Reshaping a nanobody interface against a barstar domain-containing protein

Target, a barstar (barnase inhibitor) domain-containing protein: MENDPVSFDLAVLAMEESADPATARAMFERCAFGRHDEGELDERVAGFYERLRSRFPDRPPHAVDLPWMSTPLAVGIDHVIMNLSFSSRSDAALRAIEELAGEFRLVIWDPQSQEAFLPAV

Starting nanobody: ELQLVESGGGLVQAGGSLTVSCAASGLVPLLGPMGWSRQAPGKERELVAEITRIGRANYADTVKGRFTISRDNAKNTLYLQMNSLKPEDTAMYYCAAKKLGRRGPFEHWGQGTQVTVSG

Backbone model:
């Protein structure tokens, strides 16, 4: 129990509306381990990020009650990786992530359960 | 705060069927795993079935082939279809959930619904 993390990752991924777990895992691992992206920023990702940060700013260091344990958020051409607090500070952000991912048709990848899903609108 | 409210319990004859439901209401966070546990008088609470957000289910050996767990993510509702009921299935059935991204035990619990199997 002493090894339990104080935070966890979630990702949103611009996939072709298929929540194939192997593809999502590969995208996440490419992004999470510092590989560089090439290409144009996906407009769904950009929209998601701008909407999310308007409610939950990802700039340090004077904000309190923010859900983020690592800032700024890791934004690439086809993904956003969010490192979230395990505390209740993340509750409203989790609801917003689901809502916005559904609105922008982005797949949520949960590295903890190794599952991917496209939220219903 | 998130509230989990079970319904559908009752008295049923051995060999019969019953469906229990659980509705999540209030300020519902993004839920990951959900499940059903049960507690008979004088016994410890035991996991009956659990299901991930994408529908991957696991069952206790004592209910495999007889019980089916399912969920409706749009309605934040969990179901347990119980067939071929036995007197040993008599228990209070509790709905449980945890937020997406969490490991470890369920964090949220309902008040329970009583299932009594006669015969």
């Amino acid at each position: 129990m002493e090894n339990d993390p104080v935070s966890f990752d979630l990702a949103v991924l611009a996939m072709e509306e298929s929540a194939d777990p192997a593809t999502a895992r590969a995208m996440f691992e490419r992004c999470a381990f510092g590989r560089h992206d090439e290409g144009e920023l996906d407009e769904r990702v950009a929209g998601f990020y701008e909407r999310l940060r308007s409610r939950f700013p990802d700039r340090p260091p004077h904000a309190v009650d923010l859900p983020w344990m690592s800032t700024p958020l890791a934004v690439g051409i086809d993904h956003v990786i969010m490192n979230l607090s395990f505390s209740s500070r993340s509750d409203a952000a989790l609801r917003a992530i689901e809502e916005l991912a559904g609105e922008f048709r982005l797949v949520i990848w949960d590295p903890q359960s190794q599952e991917a899903f496209l939220p219903a609108v | 705060e998130l509230q989990l409210v079970e319904s559908g319990g009752g008295l049923v004859q051995a060999g019969g069927s019953l469906t229990v439901s659980c509705a999540a209401s209030g300020l519902v966070p993004l839920l990951g795993p959900m499940g059903w546990s049960r507690q008979a008088p004088g016994k410890e609470r035991e996991l009956v079935a659990e299901i991930t957000r994408i529908g991957r289910a696991n069952y206790a050996d004592t209910v495999k082939g007889r019980f089916t767990i399912s969920r409706d993510n749009a309605k934040n509702t969990l179901y347990l279809q119980m067939n071929s009921l036995k007197p040993e299935d008599t228990a209070m059935y509790y709905c449980a959930a945890k937020k997406l991204g969490r490991r470890g035990p369920f964090e949220h619990w309902g008040q329970g619904t009583q299932v009594t199997v006669s015969g």

The target site combined a hydrophobic patch (Leu10, Leu94, Phe117) and a loop bearing Phe86 with several acidic residues (Asp91, Glu98, Asp110, Glu115). Numbering runs sequentially along each chain, without an antibody scheme. All structures and binding outcomes here came from computation, not experiment. Each step changed the best nanobody so far, the template, and was compared with it.

1. L30F+G101T changed Leu30 in CDR1, which lay against target Leu94, Glu98 and Phe117, and Gly101 in CDR3, which grazed target Phe8, Phe86, Asp110 and Gln112. Here the pair lowered predicted binding. No reliable pose emerged. Either larger side chain may have crowded the interface.

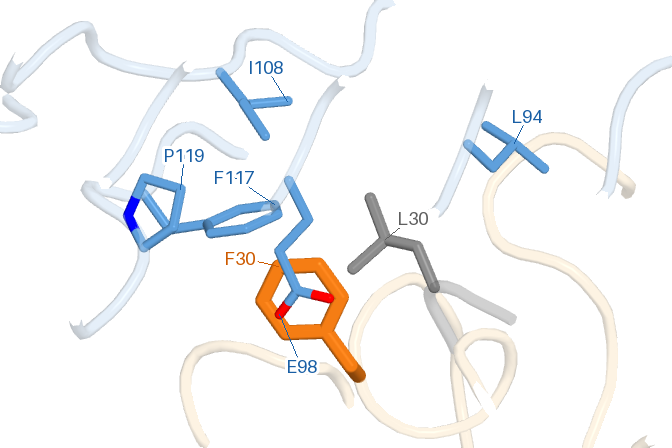
L30F laid onto the template's pose near target Leu94, Glu98 and Phe117, with the old side chain gray, the new one orange and target residues blue. Each close-up shows one of several predicted models, with close polar atoms joined by dashes; a bond that most other predictions lack is treated as absent in the text.

2. R102F replaced a CDR3 arginine that rested on target Phe86 and hydrogen-bonded to its backbone. The mutant's predicted binding was enhanced, and it became the template. Phe102 kept the Phe86 packing, while binder Lys99 gained hydrogen bonds to target Ser90 and the Phe86 backbone. Aromatic contact and these bonds may have offset the lost bond.

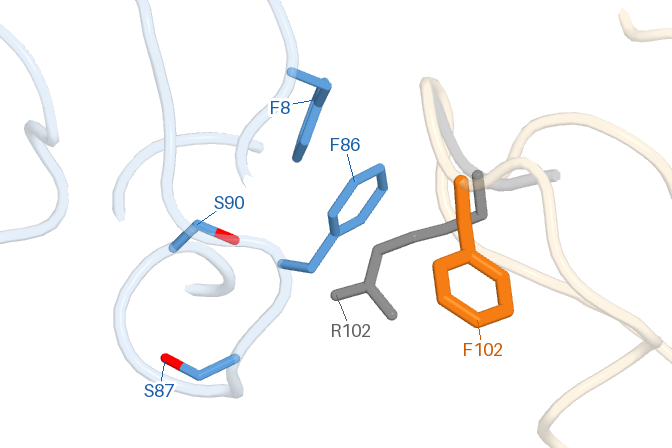
R102F beside target Phe8, Phe86, Ser87 and Ser90.

3. R53Y replaced a CDR2 arginine that formed a salt bridge with target Glu98 and touched target Phe117. The predicted consequence was much worse binding. The complex could not be modelled with confidence, perhaps because this template depended on the charge pair.

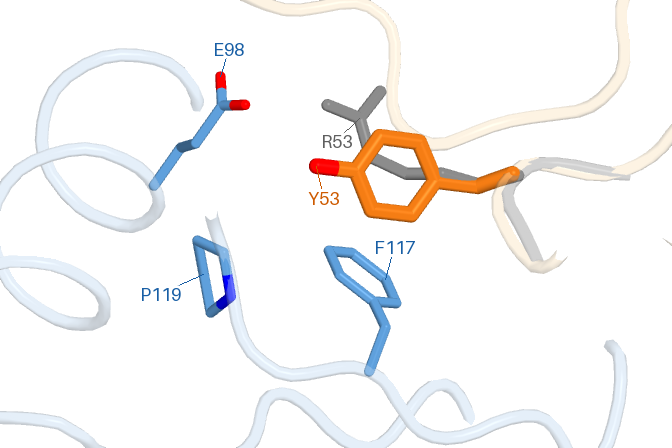
R53Y laid onto the template's pose near target Glu98, Phe117 and Pro119.

4. R53Y+R56K+R103T repeated that change and also altered Arg56, salt-bridged to target Glu115, and Arg103, which touched target Gln112. Swapping in all three gave a stronger predicted binder, the new template. Tyr53 met target Phe117 and hydrogen-bonded to the target's Ala120 backbone. Lys56 scarcely reached Glu115, and Thr103 stayed against Gln112. The accompanying changes apparently made tyrosine acceptable, but the contacts did not show how.

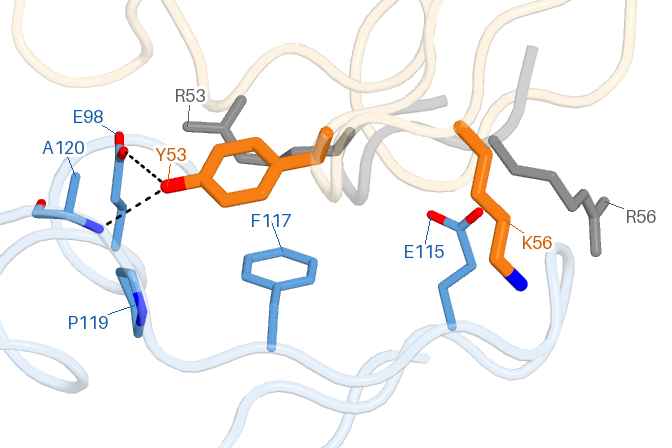
R53Y+R56K near target Glu98, Glu115, Phe117 and Ala120.

5. L30F+Y53R+G101R enlarged Leu30 on the hydrophobic patch and Gly101 near target Asp110, and removed the tyrosine contacting target Phe117 and Ala120. Here the changes sharply lowered predicted binding, leaving no dependable pose. As in step 1, bulk at binder position 30 or 101 was a possible cause, though neither was isolated.

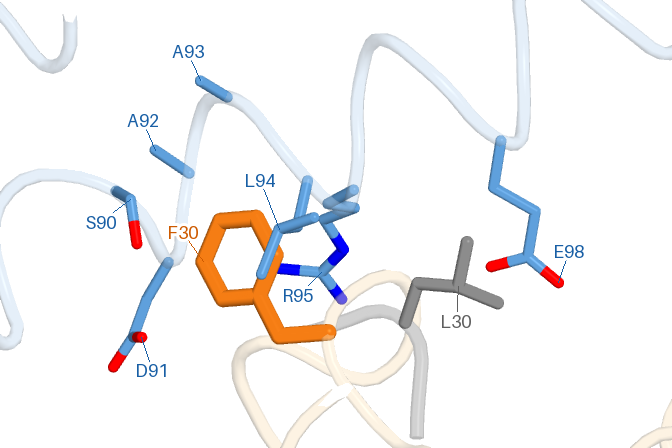
L30F laid onto the template's pose near target Asp91, Leu94, Arg95 and Glu98.

6. L100A shortened a CDR3 leucine nestled against target Leu10, Asp110 and Phe117. The mutant's predicted binding was greatly diminished, and its placement was uncertain. This template, which carried Phe102, seemed to need the leucine's hydrophobic reach.

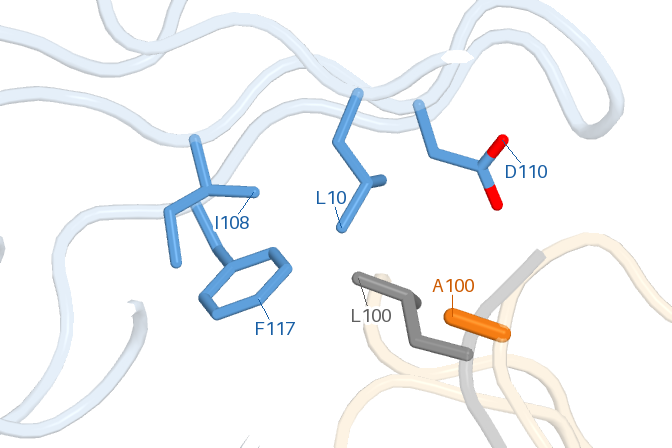
L100A near target Leu10, Ile108, Asp110 and Phe117.

7. Y53D+G101L changed the tyrosine on target Phe117 and the glycine skimming target Phe8, Phe86, Asp110 and Gln112. In consequence, computed binding worsened greatly, with no trustworthy pose. Aspartate may have been repelled by target Glu98 and Glu115, or leucine may have lacked room.

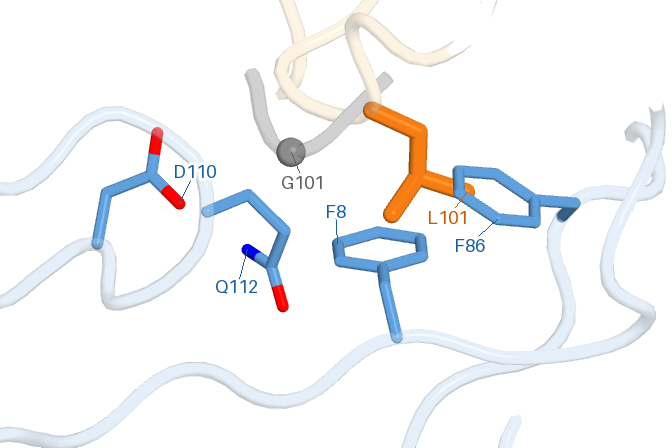
G101L laid onto the template's pose near target Phe8, Phe86, Asp110 and Gln112.

8. G26I altered a CDR1 glycine with no consistent target contact. Swapping in isoleucine left a far weaker predicted binder without a settled pose. Contacts did not explain this, but glycine allows backbone angles that isoleucine resists, so the loop's shape may have suffered.

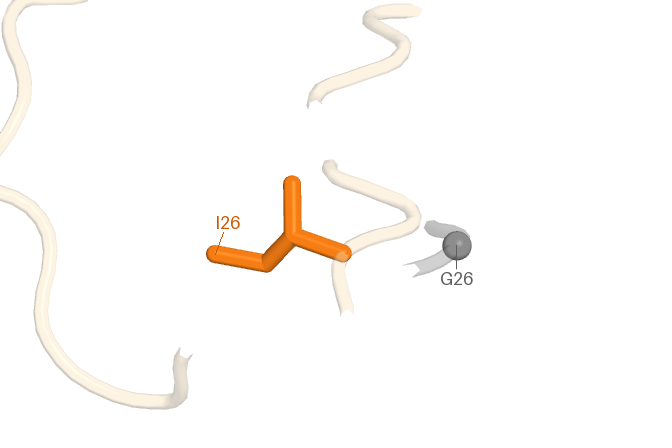
G26I laid onto the template's pose, with no target residue close enough to draw.

9. P29S+K99R+F102I changed Pro29, against target Asp91 and Leu94, and Phe102, against target Phe86. It also replaced Lys99, which salt-bridged target Asp91 and hydrogen-bonded to target Phe86, Ser87 and Ser90. Here predicted binding fell steeply, and no reliable complex emerged. A looser CDR1, a disturbed lysine network or the lost ring could each have contributed.

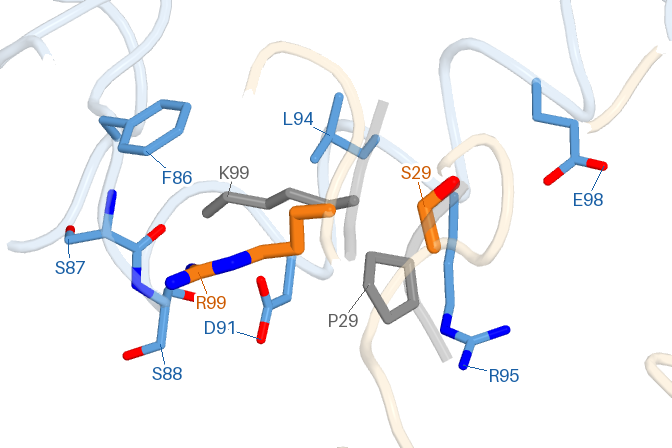
P29S+K99R near target Phe86, Ser87, Asp91 and Leu94.

10. L100A+F102R trimmed the leucine on target Leu10, Asp110 and Phe117, and returned the phenylalanine on target Phe86 to arginine. The mutant's predicted binding was greatly enhanced, and it became the template. Ala100 still touched Leu10 and Phe117, and Arg102 regained its bond to the Phe86 backbone. Binder Leu27 now reached target Asp91 and Ala92, and binder Leu30 reached target Ile108. CDR2 lost Thr52's hydrogen bond and Ile54's packing with target Glu115, along with Tyr53's bond to target Ala120. Since L100A alone had fared badly, the two positions appeared coupled, perhaps letting the loops settle differently.

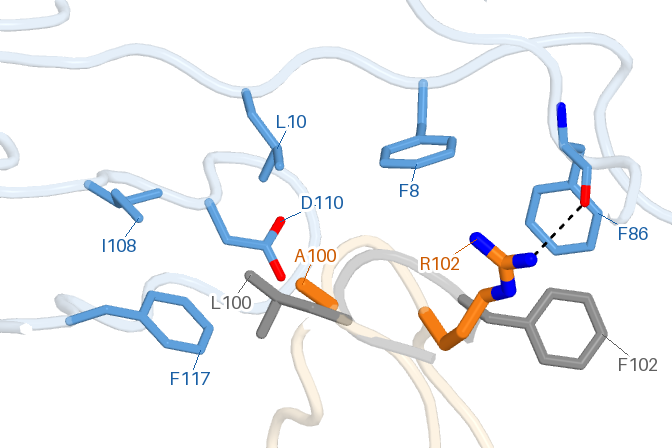
L100A+F102R near target Leu10, Phe86, Ile108 and Phe117.

11. P29E+L31G changed the proline on target Asp91 and Leu94 and a leucine that brushed target Phe117. The modelled consequence was far worse binding. The nanobody took a different pose, with Glu29 making no lasting contact and Gly31 just reaching target Phe86 and Gln112. Repulsion from Asp91 or added loop flexibility may have displaced it.

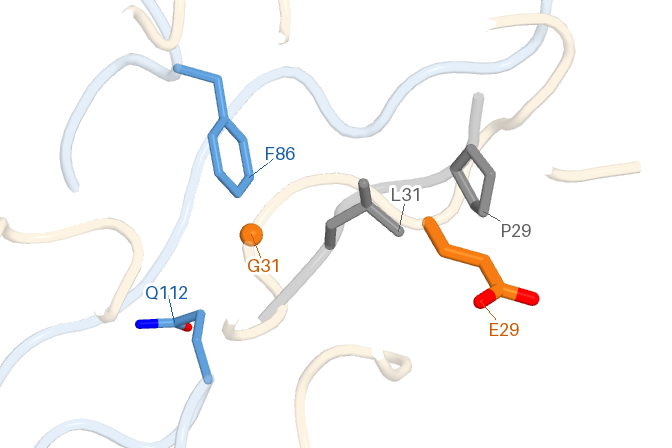
P29E+L31G near target Phe86 and Gln112, with the old binder laid onto the new pose.

12. V28W+L31I+R102W changed Val28, whose backbone bonded to target Arg95, Leu31 at the edge of target Phe117, and Arg102 on target Phe86. Swapping these in left a much weaker predicted binder that could not be placed reliably. The tryptophans may have been too bulky, or the arginine's hydrogen bond may have been missed.

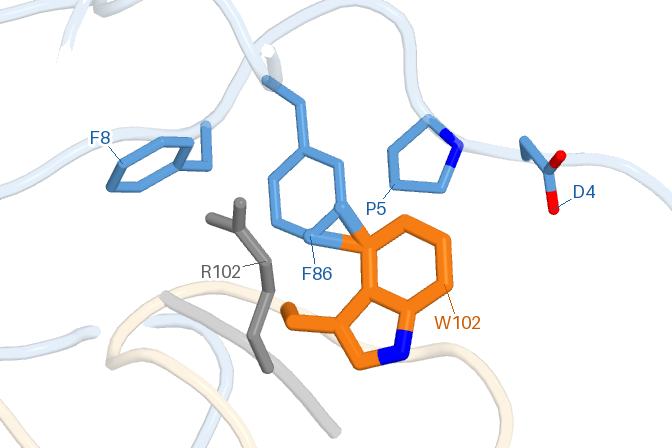
R102W near target Asp4, Pro5, Phe8 and Phe86.

13. Y53V replaced a tyrosine that now hydrogen-bonded to target Glu98, lay against target Glu98, Phe117 and Pro119, and bonded through its backbone to target Glu115. Here the change greatly lowered predicted binding. In a different pose, Val53 met target Phe8, Phe86 and Gln112. Valine probably lacked the reach and polar tip to hold the original position.

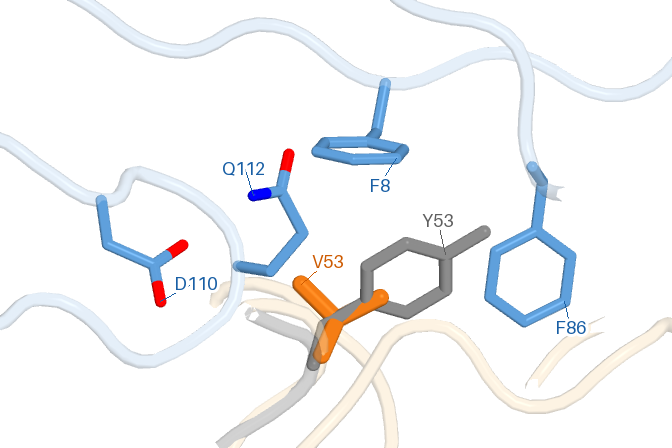
Y53V near target Phe8, Phe86, Asp110 and Gln112, with the old binder laid onto the new pose.

14. Y53H put a smaller ring in place of the same tyrosine on target Glu98, Phe117 and Pro119. The mutant's predicted binding was diminished, though less than with valine. His53 retained only the Phe117 contact, suggesting that a ring preserved some packing while tyrosine's length and hydroxyl supplied the rest.

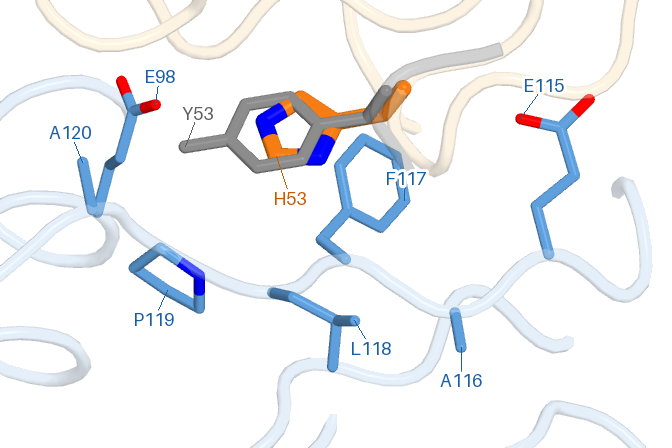
Y53H near target Glu98, Glu115, Phe117 and Pro119.

15. Y53A+K99Q+R102Y removed that tyrosine's ring, the lysine charge paired with target Asp91, and the arginine bonded to target Phe86. As a result, computed binding worsened severely, with no credible pose. Several polar anchors were probably lost together, so none could be singled out.

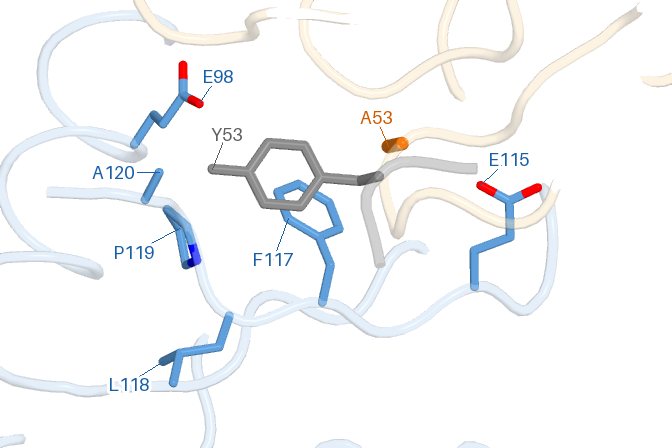
Y53A near target Glu98, Glu115, Phe117 and Pro119.

16. Y53H+A100L changed the tyrosine bonded to target Glu98 and the alanine on target Leu10 and Phe117. Swapping in both left a far weaker predicted binder with no well-defined pose. The loss exceeded that of Y53H alone, suggesting that leucine fitted poorly in this Arg102-bearing background.

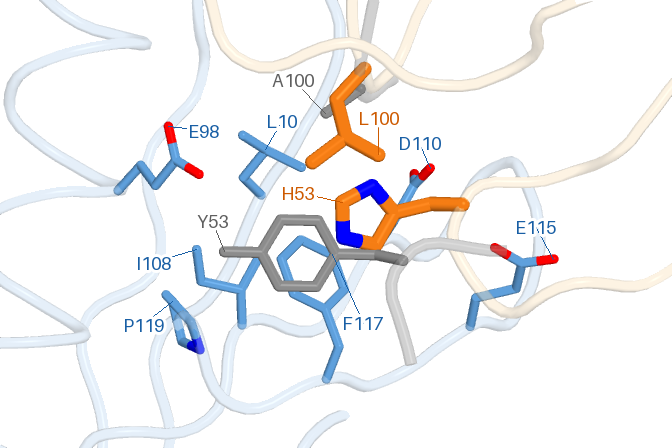
Y53H+A100L near target Leu10, Glu98, Asp110 and Phe117.

The best design came from step 10 and carried R53Y+R56K+L100A+R103T, with position 102 back at arginine. Its interface was confidently modelled, and its predicted binding was far better than the start's.

Final nanobody: ELQLVESGGGLVQAGGSLTVSCAASGLVPLLGPMGWSRQAPGKERELVAEITYIGKANYADTVKGRFTISRDNAKNTLYLQMNSLKPEDTAMYYCAAKKAGRTGPFEHWGQGTQVTVSG

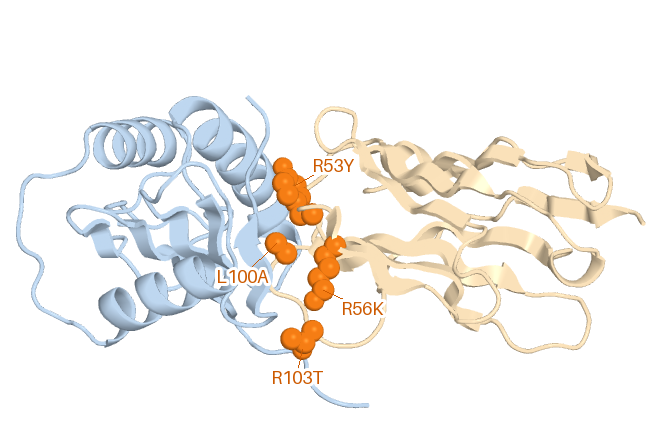
The final complex, with the target pale blue, the binder pale orange and side chains that differ from the start as orange spheres.

The predictions favored a binder that covered the hydrophobic patch and made polar bonds around it. In CDR1, Pro29 and Leu30 supplied nonpolar contact with target Leu94, while the Val28 backbone bonded to target Arg95. In CDR2, position 53 did best with tyrosine, spanning target Phe117 and Glu98, though this was seen only alongside Lys56 and Thr103. CDR3 favored a positive Lys99 for target Asp91, Gly101 with its backbone bonded to target Asp110, and a small Ala100 paired with Arg102, which held target Phe86.

The predictions disfavored shorter side chains at binder position 53, isoleucine at 26, and alanine at 100 alongside Phe102. Bulk at 30 or 101 and acidic residues at 29 or 53 also looked risky, although they appeared only in combinations. Because a change could hurt alone yet belong to a better design, the predictions favored judging these positions together.